The target was a tetratricopeptide repeat protein from Methanoregula. The site was a mostly helical surface with an adjoining loop near the end of the chain, and the binder was a nanobody.

Target sequence: MEWIYAKGIPIEAQYLYRKALDYSQRGRDDEALKYLRQSVIIAPGYAKAFFEMGNCCARLGRFDEAREKYERATHIDPRVPAHA

Starting nanobody: QVQLVESGGGSVQAGGSLRLSCAASGKTLSSFVLGWFRQAPGKEREGVAALLPQVGFSYYADSVKGRFTVSLDNAKNTVYLQMNSLKPEDTALYYCAADSGGGYINLGPGEYDYWGQGTQVTVSA

Predicted starting complex, target first:
């Protein structure tokens, strides 16, 4: 599959990321994680997607997993939380 | 409702250290997202450090990483920013912030519900 990129990330991965944000805004963090996992499969360097996985895990009370995802995100891009 | 009061600011020579304190009243901070921000004259307010105590995760802006440490003393309901190896570029009004929105760390100021009034830090060459 040929990907169209914006800012070095495939557009489809960014779409899945945005879809996940919509679910998380509605309190559906389990569904958001589903789309975020698909997003990082397409784009393993998508630091914002890993960071949002950490957020979803933390809201679900899965604190060890949240820490793992945050650490992965900041390893990829140390500035990822500063973009908000 | 939470009230935040910063203290510990002051003037120091480059290379020196300061510890900022942010005492909270109203609610305990252990379940909040906690942040330190700063604003220099003519610049945008920027995130410096953030802490999510329940996750055990802290995050720092590149400009302060390795020099600043954020922590929470649950017994005193007080968040600290230990600032070492201070540089003139660290001169700013420093704010503590807290977000009750639950469970995600952020250096963006728009995501925080509660703010202190700020404490001035001045670092001379």
């Amino acid at each position: 599959m040929e990907w169209i990129y914006a800012k070095g990330i495939p557009i489809e991965a960014q779409y899945l990321y945005r879809k996940a944000l919509d679910y998380s805004q509605r309190g559906r963090d389990d569904e958001a994680l589903k789309y975020l996992r698909q997003s990082v499969i397409i784009a393993p360097g998508y630091a914002k997607a890993f960071f949002e996985m950490g957020n979803c895990c933390a809201r679900l009370g899965r604190f060890d997993e949240a820490r793992e995802k945050y650490e992965r995100a900041t390893h990829i891009d140390p500035r990822v939380p500063a973009h908000a | 409702q939470v009230q935040l009061v910063e203290s510990g600011g002051g003037s120091v020579q480059a290379g020196g250290s300061l510890r900022l304190s942010c005492a909270a009243s109203g609610k305990t901070l252990s379940s909040f997202v906690l942040g330190w921000f700063r604003q220099a004259p003519g610049k945008e307010r920027e995130g410096v450090a953030a802490l999510l105590p329940q996750v055990g995760f802290s995050y720092y802006a590149d400009s302060v990483k390795g020099r600043f440490t954020v922590s929470l003393d649950n017994a005193k309901n007080t968040v600290y920013l230990q600032m070492n190896s201070l540089k003139p570029e660290d001169t700013a009004l420093y704010y503590c912030a807290a977000d009750s929105g639950g469970g995600y760390i952020n250096l963006g100021p728009g995501e925080y519900d509660y703010w202190g009034q700020g404490t001035q830090v001045t670092v001379s060459a």

All structures and binding outcomes here were computed, and none was measured. Numbering runs sequentially along each chain, not by an antibody scheme, and every substitution is in the binder.

Initially, CDR2 residues Gln54, Val55 and Phe57 lay along the target helix spanning Phe63 to Glu71. Binder Tyr59 hydrogen-bonded to the backbone of target Pro78 and Arg79, and framework Asp62 formed a salt bridge with that arginine. From CDR3, Tyr104 met target Asn55, Ile105 met Phe51 and Tyr70, and Leu107 met Pro81 and Ala82.

The first design, Gly103→Leu/Leu107→Val, scored below the starting nanobody, which remained the incumbent, or best design so far. Gly103 had only grazed target Asn55, Ala58, Arg59 and Tyr70, while Leu107 had shared a backbone hydrogen bond with target Pro81. No reliable pose emerged to show what the replacements did.

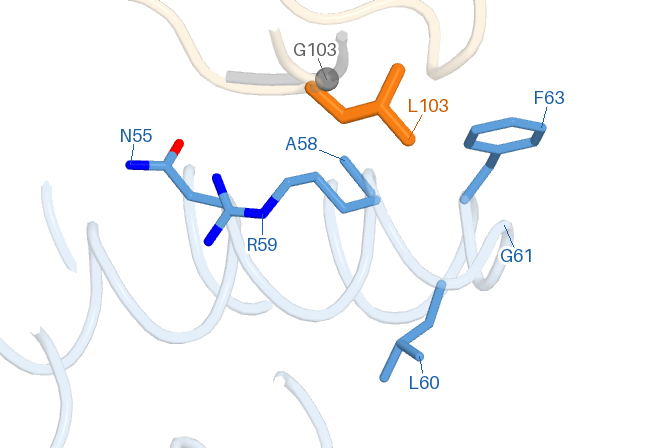
Gly103→Leu overlaid on the earlier pose, with the old residue gray, the new one orange, and target residues including Asn55, Ala58 and Arg59 blue. These views use one predicted model apiece and draw its polar contacts as dashes; only those that persist from model to model count as bonds in the text.

Tyr59→Arg/Gly103→Asn/Tyr104→Leu left predicted affinity about the same and was not kept. It removed aromatic rings from beside the target's loop and Asn55. With the new pose uncertain, the contacts did not explain why this was tolerated.

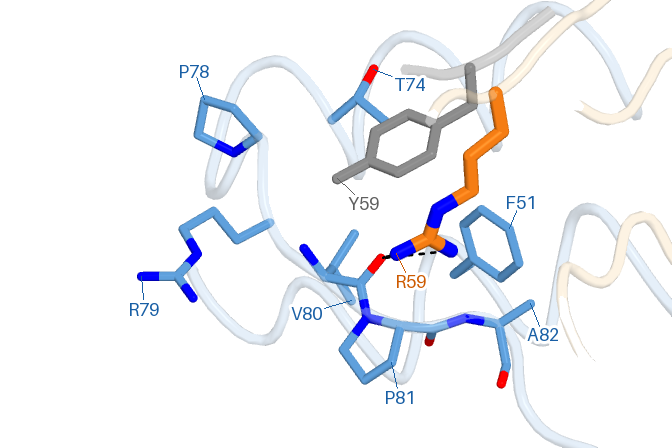
Binder Tyr59→Arg beside target Thr74, Pro78, Arg79 and Pro81.

Leu52→Thr/Val55→Ala was predicted to bind worse. Val55 had nestled against target Ala66, Arg67 and Tyr70, whereas Leu52 had only brushed Ala58 and Tyr70. Smaller side chains may have covered this helix less well, although the variant could not be placed confidently.

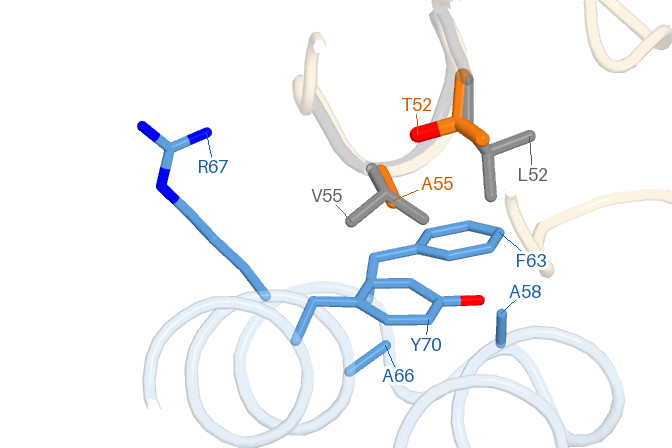
Val55→Ala and Leu52→Thr on the earlier pose, near target Ala66, Arg67 and Tyr70.

With Leu52→Lys/Leu107→Arg, predicted affinity was lower. Positive charges replaced leucines near target Tyr70 and against Pro81 and Ala82. Those largely nonpolar surfaces might poorly repay the cost of stripping water from a charge, but there was no dependable pose to check.

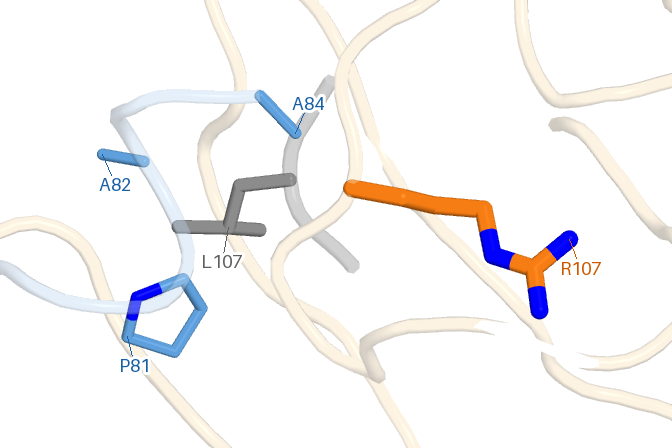
Leu107→Arg on the earlier pose, beside target Pro81, Ala82 and Ala84.

Phe57→Ile/Gly103→Thr scored below the incumbent. The Phe57 ring had rested on target Tyr70 and Glu71, and a branched isoleucine may not reproduce that broad contact. The pose was unresolved, and the threonine could also have contributed.

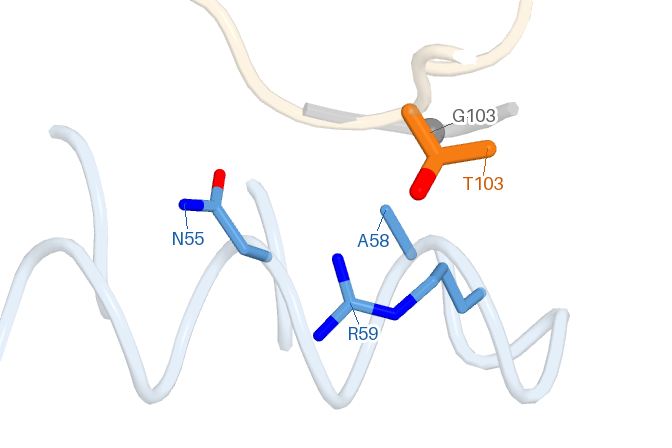
Gly103→Thr on the earlier pose, near target Asn55, Ala58 and Arg59.

Gln54→Met/Phe57→Arg/Asn106→Val was predicted to be damaging. Gln54 had leaned on target Phe63, and Asn106 had skimmed Pro81 and Ala84. Losing the Phe57 ring was again a plausible cause, though neither an isolated substitution nor a trustworthy pose established it.

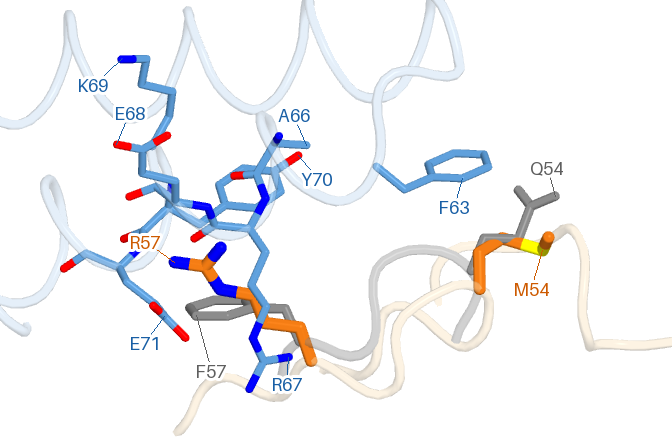
Gln54→Met and Phe57→Arg on the earlier pose, along target Phe63, Arg67, Tyr70 and Glu71.

Gln54→Tyr/Gly56→Trp/Ile105→Asn lowered predicted affinity. It added bulk near target Phe63 and Arg67 and put a polar amide where isoleucine had met Phe51 and Tyr70. Either crowding or lost hydrophobic contact could have mattered, but the new arrangement was uncertain.

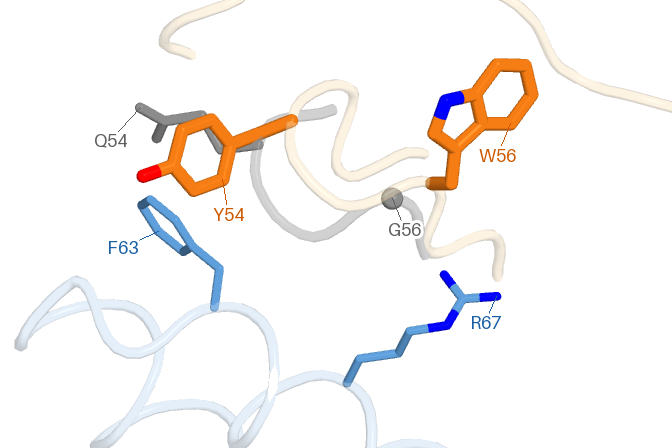
Gln54→Tyr and Gly56→Trp on the earlier pose, beside target Phe63 and Arg67.

Gly102→Arg/Gly103→Phe was predicted to bind better and became the incumbent. Both glycines had hardly reached the target. Phe103 now lay against target Ala58 and Arg59, while Arg102 found no consistent partner. The ring probably filled unused space, though it was not tested alone, and earlier combinations with leucine, asparagine or threonine there had brought no gain. Meanwhile, binder Tyr59 lost its hydrogen bond to target Arg79, and Ile105 its contact with target Tyr70.

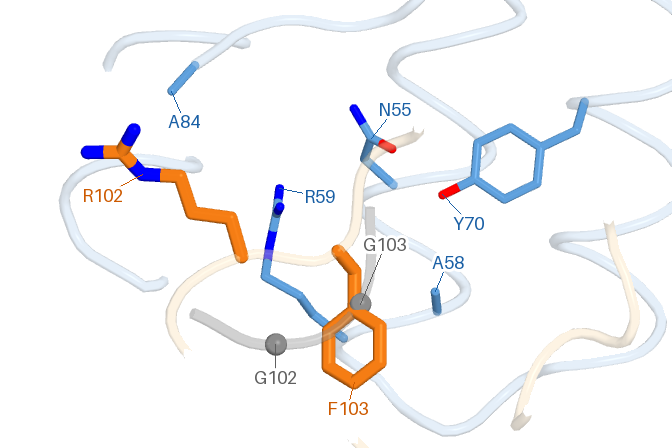
Gly103→Phe and Gly102→Arg with target Asn55, Ala58, Arg59 and Tyr70.

Leu52→Pro/Gly56→Trp scored far below this new incumbent. Leu52 had by then settled against target Tyr70, and Gly56 sat at the edge of Arg67. No convincing pose was found. Introducing proline and removing glycine both restrict the backbone, so CDR2 may have been distorted.

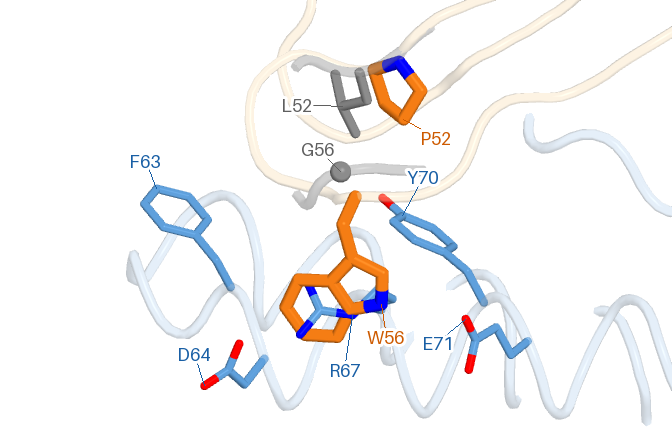
Gly56→Trp and Leu52→Pro on the earlier pose, near target Phe63, Arg67 and Tyr70.

Ile105→Phe raised predicted affinity and was carried forward. Both side chains contacted target Phe51, so this single substitution improved the design without changing partners. The larger, flat ring presumably fitted that aromatic patch more fully.

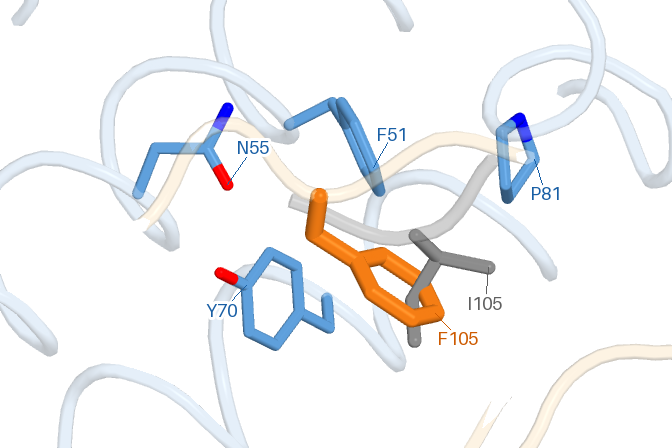
Ile105→Phe among target Phe51, Asn55, Tyr70 and Pro81.

Asn106→Thr/Gly108→Arg scored about level with the incumbent, which stayed. Asn106 had rested on target Ala84, whereas threonine merely brushed Pro81. Arginine reached lightly toward target Ala82, His83 and Ala84, where glycine had made no lasting contact. A small loss and gain may have cancelled.

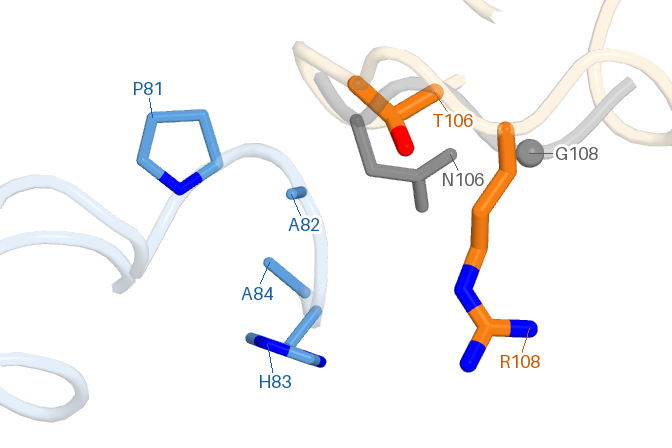
Asn106→Thr and Gly108→Arg beside target Pro81 through Ala84.

Leu52→Ala/Gln54→Leu was predicted to be advantageous, and both substitutions were kept. Alanine gave up the contact with target Tyr70, while Leu54 stayed on Phe63 as glutamine had. A more hydrophobic partner may have suited that ring, or trimming position 52 may have given its neighbours room.

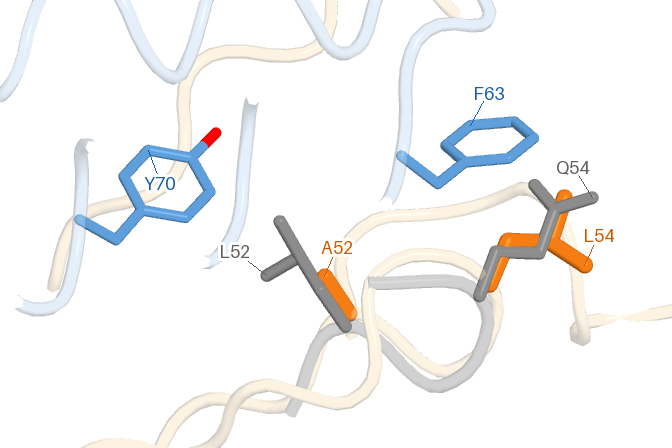
Gln54→Leu and Leu52→Ala with target Phe63 and Tyr70.

Phe32→Tyr/Leu54→Lys/Glu111→Ser scored above the incumbent and replaced it. Positions 32 and 111 had no stable target contact before or after. Lys54 still lay on target Phe63, probably through its hydrocarbon stem, so leucine was not essential. Binder Arg102 also gained a salt bridge to target Asp29, suggesting an indirect effect that could not be assigned to one substitution.

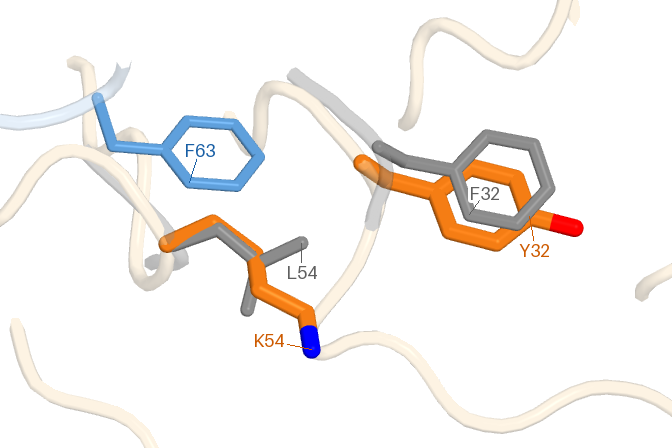
Leu54→Lys and Phe32→Tyr, shown with target Phe63.

For Asp99→Ser/Gly108→Arg, predicted affinity was higher, making it the incumbent. Arg108 hydrogen-bonded to the backbone of target Ala84, a contact glycine lacked, while position 99 stayed off the interface. The salt bridge to target Asp29 disappeared, as did the backbone bond from Leu107 to target Pro81. Since Arg108 had brought no gain alongside Thr106, its value may depend on context, or Ser99 may have helped shape CDR3.

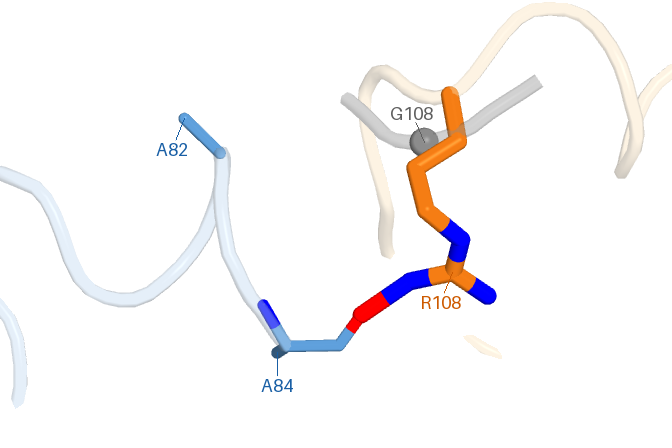
Gly108→Arg near target Ala82 and Ala84.

Phe57→Asn/Arg102→Asn/Phe103→Tyr was predicted to bind far worse. Phe57 had covered target Tyr70 and Glu71. Arg102 had hydrogen-bonded to target Ser24 and lain against Arg59 despite their like charges. Phe103 had touched target Ala58, with its backbone bonded to Arg59. All these contacts were at risk, but without a credible pose the damage could not be apportioned.

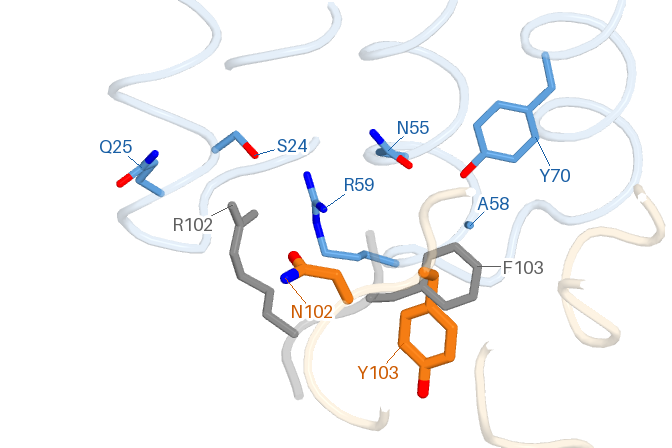
Phe103→Tyr and Arg102→Asn on the earlier pose, near target Ser24, Ala58 and Arg59.

Phe57→Leu/Arg108→Phe gave much lower predicted affinity. Leucine still met target Tyr70 and Glu71 and added Arg67, while Phe108 rested on Ala84 without arginine's hydrogen bond. Binder Tyr59, Tyr104 and Phe105 lost contact with target Ala82, Ala84 and Pro81, respectively, suggesting that the fit loosened around the target's tail.

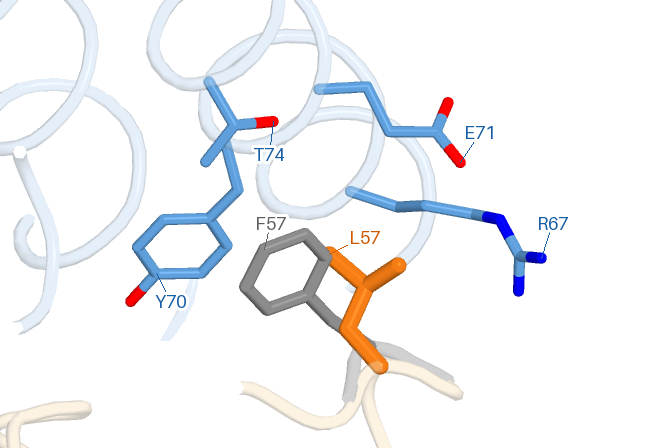
Phe57→Leu against target Arg67, Tyr70, Glu71 and Thr74.

The best design overall was the one that added Asp99→Ser/Gly108→Arg. It had a confidently modelled interface and was predicted to bind far better than the start, from which it differed by Phe32→Tyr/Leu52→Ala/Gln54→Lys/Asp99→Ser/Gly102→Arg/Gly103→Phe/Ile105→Phe/Gly108→Arg/Glu111→Ser.

Final nanobody: QVQLVESGGGSVQAGGSLRLSCAASGKTLSSYVLGWFRQAPGKEREGVAALAPKVGFSYYADSVKGRFTVSLDNAKNTVYLQMNSLKPEDTALYYCAASSGRFYFNLRPGSYDYWGQGTQVTVSA

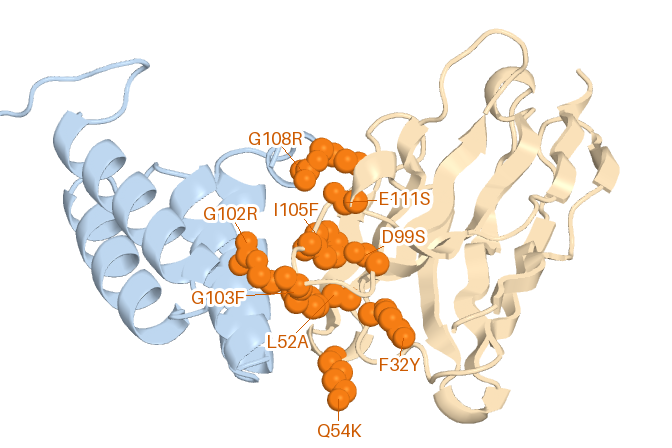
The final complex, with the target pale blue, the binder pale orange and the substituted side chains as orange spheres.

For this target, the predictions favor aromatic side chains against the helices: Phe57 on target Tyr70 and Glu71, Phe103 on Ala58, and Phe105 among Phe51, Tyr70 and Pro81. Only the Phe105 gain was isolated. They also favor keeping Val55 and giving position 54 enough hydrocarbon to lie on target Phe63. Around that core, the best model used polar side chains, with Tyr59 and Arg108 bonding to target backbone, Asp62 pairing with target Arg79, and Arg102 reaching target Ser24.

The predictions argue against replacing Phe57, putting tryptophan at 56 or proline at 52, shortening Val55, replacing Leu107, or making 105 polar. All those warnings come from combined substitutions, and the most consistent concerns Phe57, since every design that lost its ring scored below the incumbent.